Q: The target is a hemerythrin domain-containing protein from Propionibacteriales: MDEHFEMLDLSGDIRHCLVSGDHRRAARLLDVLGDRLAPHARREERGIFAALREKDEFVEELRGLEEEHAAFDEILAGLDPGTTDFPGRVLALLDDLSLHIDRENLGIFPIAVVTLGASGWDLVAEAGEEGAVGVSQAHRG

The starting nanobody, numbered sequentially along its chain, is: QLQLVESGGGLVQAGGSMRLSCAASRNISRDEVGWHRQAPGKQRELVAKIFRDSTDYADSVKGRFTISRDNTKNTVYLQMNSLKVEDTAVYYCAADGFLSAATYWGQGTQVTVSS

Structure prediction before any mutation:
């Protein structure tokens, strides 16, 4: 929850930079935002989302949120502060991020509190402690 | 969805060199990317990975293999030198998304090292 507040606060700083025409600073802050988002989003998918999926509930909602994480990857990968459409694309990204956070805060997180048992919260804790990425942890084969 | 396509495999004599390429469908400068290999009858193993400015290698390839990235071409390379017969395998490119925890895999490219 505190991480979501930090991300929205940073989003506001980025919007201010765009209004002021300082696209270079907006891009630097956007890199900071991405670095904050990545571990947060990965912890969500490995933790709470995985725990809820084990209960075989809310699968469509979870898939939607995971797809939005992947969509943010695509948008971030395509941003170029030297293009004329940069401000518009960043504003759209920030709007989508705000809606995404609302869906988590008002939807899936309250549902997790009600739905998960001790074993489900153990999965969430394990995901937070491991920190490993899939490439590194893809089967020792 | 991120797509990965490997190329550059083939037949090479022991002691030779070969460079594999992994072309991505988008910029992957933020993504963690790795090369894995699977020899006949064996499990897939991580060979090398790159994340930001950090690289890491399996002990069996250290000093012989180099992973690198060209962000202008959305491509990750595996330079393989001093090849040995035991390097014979199908080599796979894999990437984690930046925000997504999903892992994306290529189709693989065969490397055969003949003695």

A: All structures and outcomes here are computed, so each verdict comes from prediction rather than measurement.

Q: In the binder's CDR3, Ser100 rests against target Ala70, and its backbone hydrogen-bonds to target Asp73. Would you keep the p.Ser100Tyr mutant or drop it?

A: Drop it; predicted binding suffers badly. No reliable pose emerges, so I can only suggest that a rigid ring disturbs the loop's approach to Asp73.

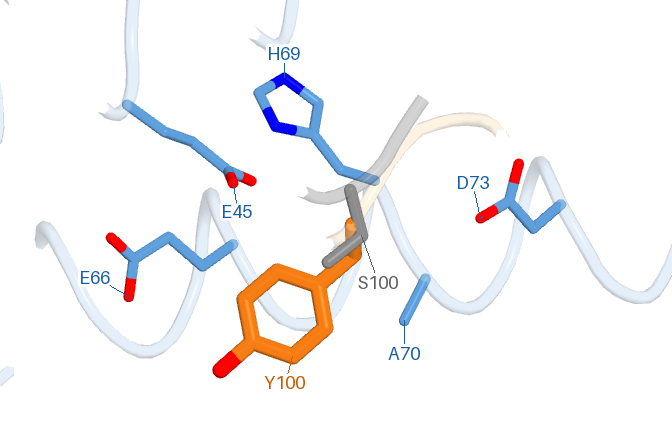
The p.Ser100Tyr site, with the old side chain gray, the new one orange, and target Glu45, His69, Ala70 and Asp73 blue. In every panel, a dashed line is a polar contact in that particular model; the description keeps to bonds found in a majority of the models.

Q: Would p.Ser100Asn, replacing the same serine, be preferred over the incumbent, the best design so far?

A: No, the incumbent is predicted to bind far better. This mutant cannot be placed confidently either, so being small and polar apparently isn't enough.

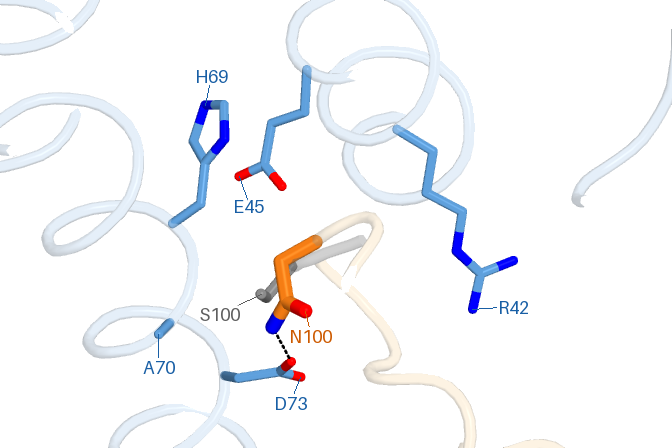
The p.Ser100Asn site beside target Arg42, His69, Ala70 and Asp73.

Q: Binder Ala95, at the start of CDR3, only grazes target Val135. If the incumbent acquires p.Ala95Trp, which way does binding move?

A: Sharply downward, in the prediction, with no dependable pose. Tryptophan may crowd the base of the loop; little target contact need not mean spare room.

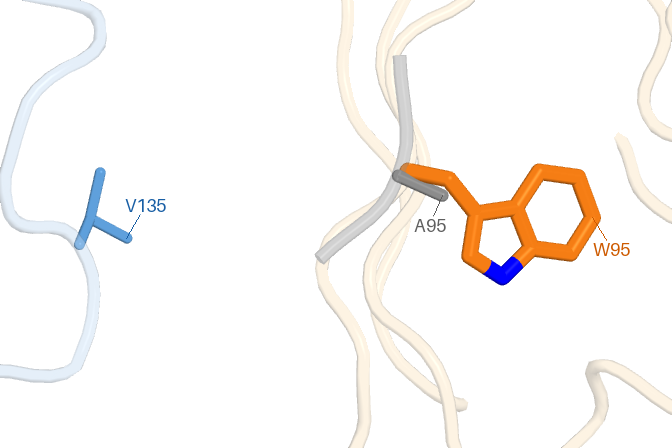
The p.Ala95Trp site with target Val135.

Q: In CDR1, Arg30 forms a salt bridge with target Asp31 and hydrogen-bonds to the backbone of target Leu76. Would you keep p.Arg30Glu combined with p.Ser100Ile, at the serine beside target Ala70?

A: Drop it; modelled binding falls steeply and the pose is uncertain. Glutamate could repel Asp31, and branched isoleucine could strain CDR3, but their effects cannot be separated.

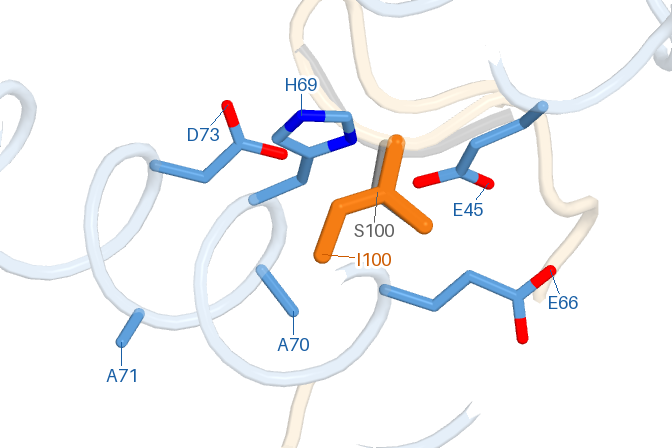
The p.Ser100Ile substitution, overlaid on the earlier pose, near target His69, Ala70 and Asp73.

Q: Binder Gly97 and Phe98 both hydrogen-bond through their backbones to target Arg42. Phe98 does likewise with target Asp73 and lies against Gly34, Ala38 and Leu76. Would p.Gly97Asp with p.Phe98Tyr be preferred?

A: No, the incumbent is expected to bind much better. The pair yields no trustworthy pose. Losing glycine's flexibility might distort the loop, though this mutant alone cannot assign blame.

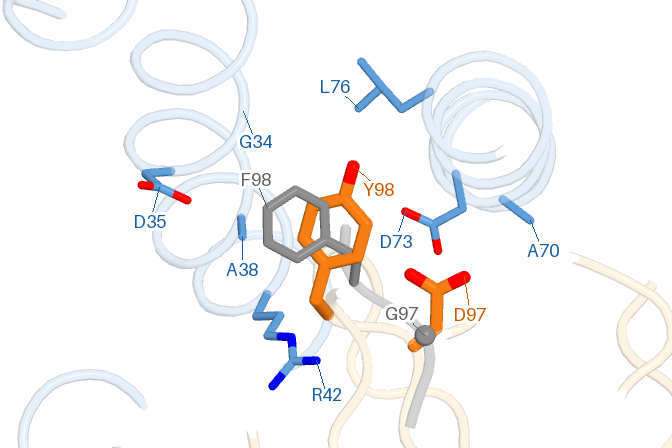
The p.Gly97Asp and p.Phe98Tyr substitutions, overlaid on the earlier pose, near target Asp35, Ala38, Arg42 and Asp73.

Q: Suppose that phenylalanine changes alone, as p.Phe98Tyr. Where does binding go?

A: Upward, the prediction says, and this becomes the incumbent. Tyr98 keeps the ring's packing, while gaining hydrogen bonds to target Asp35 and the backbones of Asp31 and Asp35. The hydroxyl probably satisfies polar groups at the edge of a nonpolar patch. Neighbors adjust too: binder Ala101 gains contact with target Arg46, while binder Leu99 loses target Ala41 and His69. The result also points to p.Gly97Asp as the trouble in the previous pair.

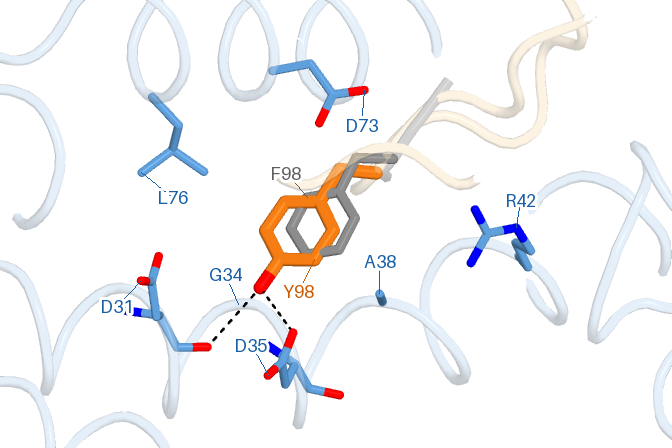
The p.Phe98Tyr site among target Asp31, Gly34, Asp35, Ala38 and Leu76.

Q: Next in CDR3, Leu99 nestles against target Leu37, Ala38 and Phe72, its backbone bonded to Asp73. Keep p.Leu99Lys or drop it?

A: Drop it; predicted binding is far weaker, without a credible pose. Burying a charge among those nonpolar side chains is probably too costly.

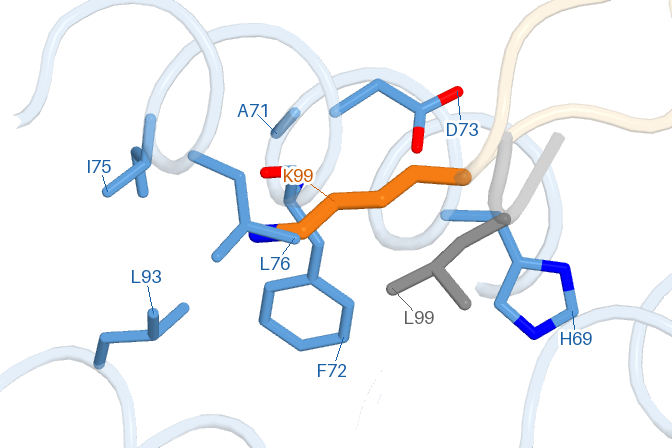
The p.Leu99Lys substitution, overlaid on the earlier pose, near target His69, Phe72, Asp73 and Leu76.

Q: Would p.Leu99Met, in that same pocket, be preferred over the incumbent?

A: Yes, it is predicted to bind better, and it is carried forward with Tyr98. Met99 keeps leucine's contacts and also reaches target Ala41 and His69, suggesting that a flexible, unbranched nonpolar chain fits more fully. The gain comes despite a few losses, including the bond from binder Gly97 to target Arg42.

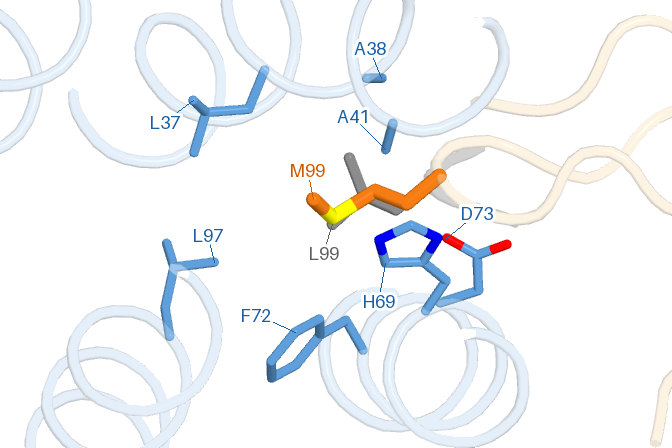
The p.Leu99Met site among target Leu37, Ala38, Ala41, His69 and Phe72.

Q: Glu32 in CDR1 leans on target Val135, while Phe51 in CDR2 has no consistent target partner. If the incumbent acquires p.Glu32Val and p.Phe51Arg, which way does binding move?

A: Upward, as modelled, so both join the incumbent. The pose shifts: binder Val32 and framework His36 meet target Val133, framework Leu46 meets target Ser136, and binder Lys49 bonds to the backbone of target Gly134. Binder Asp96 lets go of target Val135 and engages the residues just before it. Valine plausibly suits this nonpolar stretch of loop better than a carboxylate does. Arg51 still has no steady contact but might act indirectly, so neither substitution earns sole credit.

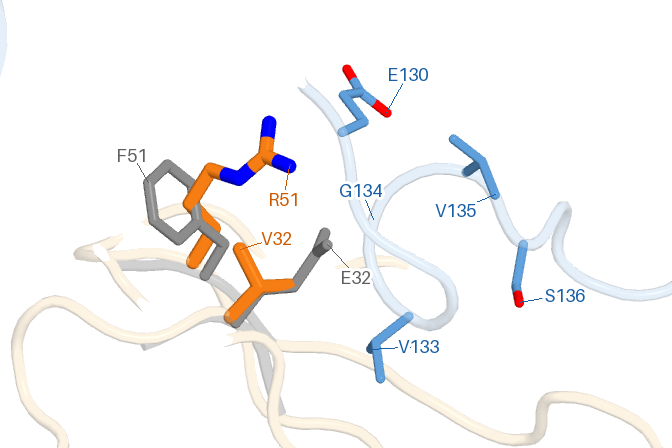
The p.Glu32Val and p.Phe51Arg sites with target Val133, Gly134, Val135 and Ser136.

Q: Binder Met99 now touches target Ala38, Ala41, His69 and Phe72. Would you keep p.Met99Trp?

A: Either way; predicted binding hardly shifts, and methionine stays. Trp99 adds target Gly34, Leu37 and Leu97 while retaining the backbone bond to Asp73. The pocket seems to have room for a large ring, but the extra contact brings no clear benefit.

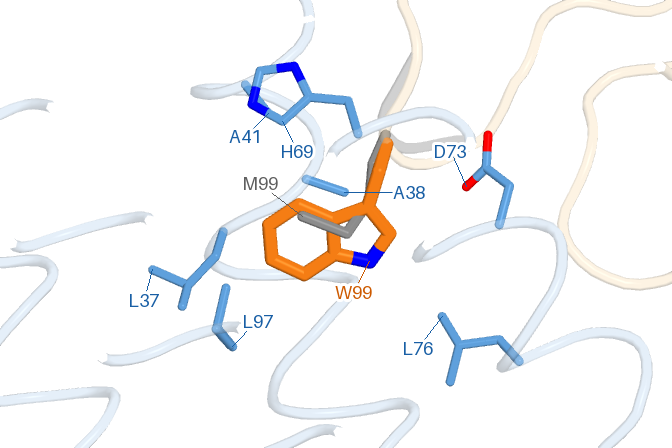
The p.Met99Trp site among target Leu37, Ala38, Ala41, His69 and Leu97.

Q: Would p.Met99Phe, replacing the same methionine, be preferred?

A: No; neither is expected to bind noticeably better, so the incumbent stands. Phe99 keeps methionine's partners and adds target Gly34, Leu37, Leu76 and Leu97, while binder Arg52 loses its salt bridge to target Asp31. Methionine may already capture most of what nonpolar packing offers here.

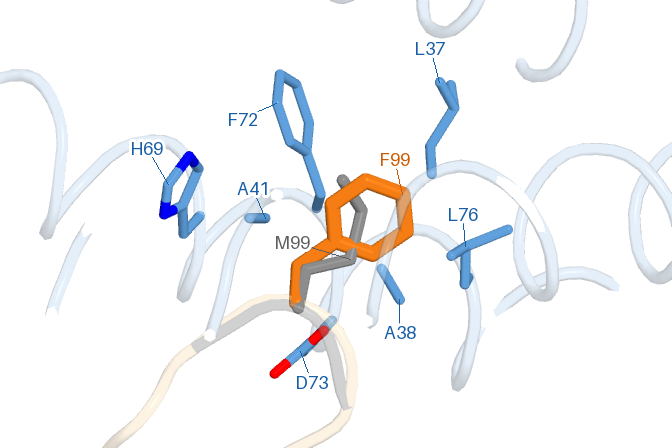
The p.Met99Phe site among target Leu37, Ala38, His69, Phe72 and Leu76.

Q: Arg52 in CDR2 pairs with target Asp31 and Asp35. Asp96 in CDR3 touches target Gly131 and Val133 and hydrogen-bonds to the backbone from Ala132 to Gly134. With p.Arg52Tyr and p.Asp96Ser, where would binding go?

A: Far downward, by prediction, and no pose is convincing. Tyrosine cannot form those salt bridges, and serine may be too short to hold the target loop. Either or both could be responsible.

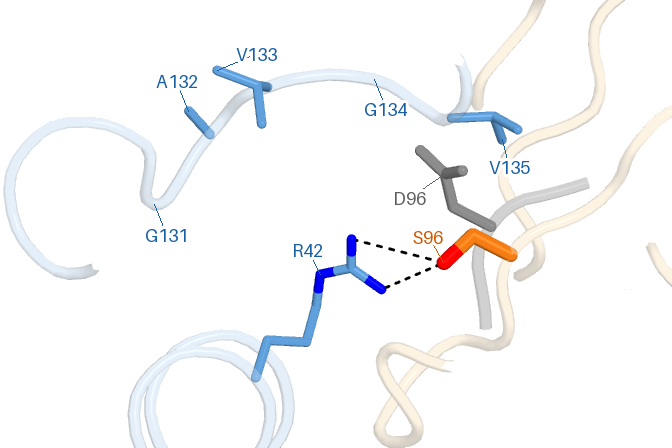
The p.Asp96Ser site beside target Arg42 and Gly131 through Val135.

Q: And changing only that loop-binding aspartate, with p.Asp96Trp: keep or drop?

A: Drop it; computed binding suffers greatly. Trp96 touches only target Val133, and the hydrogen bonds vanish. The pose shifts, costing binder Arg26, His36 and Leu46 their packing against target Glu74, Val133 and Ser136, respectively. The compact carboxylate probably anchors the loop in a way the bulky ring cannot.

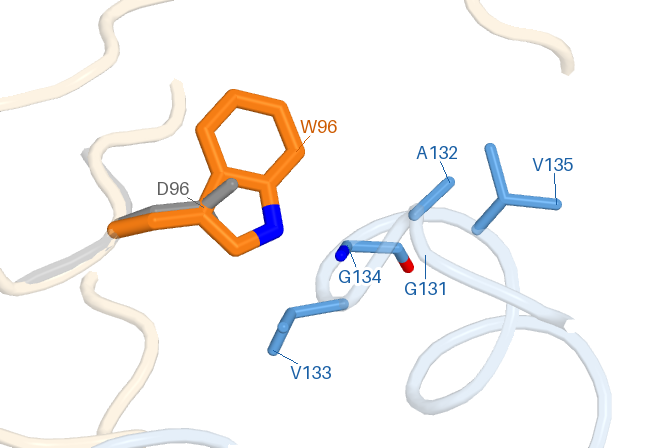
The p.Asp96Trp site beside target Gly131 through Val135.

Q: Back at binder Met99, among target Ala38, Ala41, His69 and Phe72, would p.Met99His be preferred?

A: No, the incumbent is predicted to bind far better, and the mutant has no reliable placement. Since phenylalanine and tryptophan fit, histidine's polarity is a likelier problem than its size.

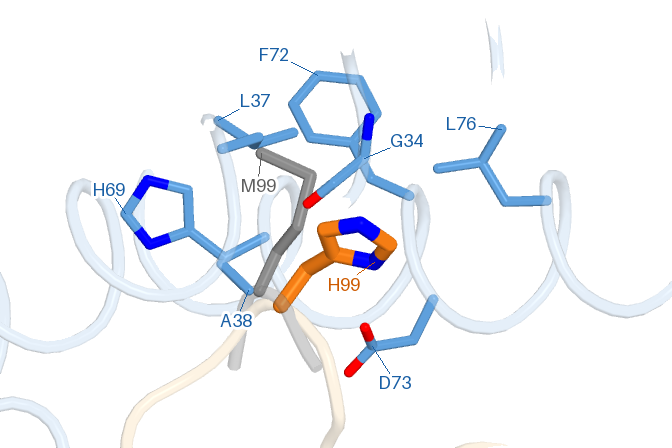
The p.Met99His site among target Leu37, Ala38, His69 and Phe72.

Q: Binder Ser100 now contacts target His69 and Ala70, its backbone still bonded to Asp73. If the incumbent acquires p.Ser100Lys, which way does binding move?

A: Probably nowhere; the prediction stays about flat, and serine remains. Lys100 keeps those contacts, touches target Glu66 and forms a salt bridge with Glu45, while binder Ala101 loses its backbone bond to target Arg46. Gains and losses may cancel. Lysine's slim, flexible chain may fit where tyrosine and asparagine do not, though those substitutions belong to an earlier design.

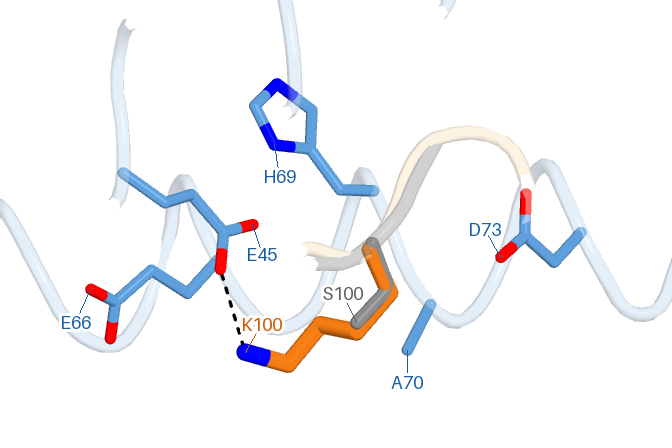
The p.Ser100Lys site near target Glu45, Glu66, His69, Ala70 and Asp73.

Q: Which design comes out best overall?

A: The one carrying p.Glu32Val, p.Phe51Arg, p.Phe98Tyr and p.Leu99Met, predicted to bind far better than the start, with a confidently modelled interface: QLQLVESGGGLVQAGGSMRLSCAASRNISRDVVGWHRQAPGKQRELVAKIRRDSTDYADSVKGRFTISRDNTKNTVYLQMNSLKVEDTAVYYCAADGYMSAATYWGQGTQVTVSS

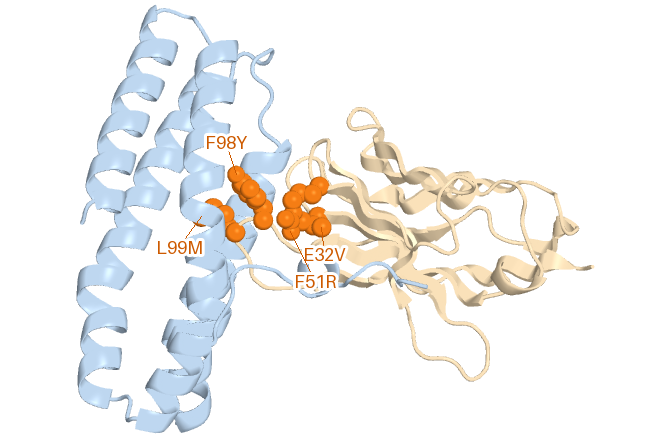
The whole final complex, with the target pale blue, the binder pale orange and side chains that differ from the start as orange spheres.

Q: What does this target want from a binder?

A: The predictions favor a CDR3 lying against the target's helices, with the backbone of binder residues 98 to 100 bonded to target Asp73. They favor tyrosine at 98, reaching target Asp35, and a nonpolar side chain at 99, where methionine beats leucine and phenylalanine or tryptophan does about as well. Serine or lysine serves at 100.

Around that core, they favor binder Asp96 holding the target's loop backbone, and the Val32 and Arg51 pair, with valine against target Val133. Binder Arg26, Arg30 and Arg52 supply salt bridges to target Glu74, Asp31 and Asp35, although no mutant isolates their worth.

On the binder, the predictions argue against lysine or histidine at 99, tryptophan at 95 or 96, tyrosine or asparagine at 100, and probably aspartate in place of Gly97.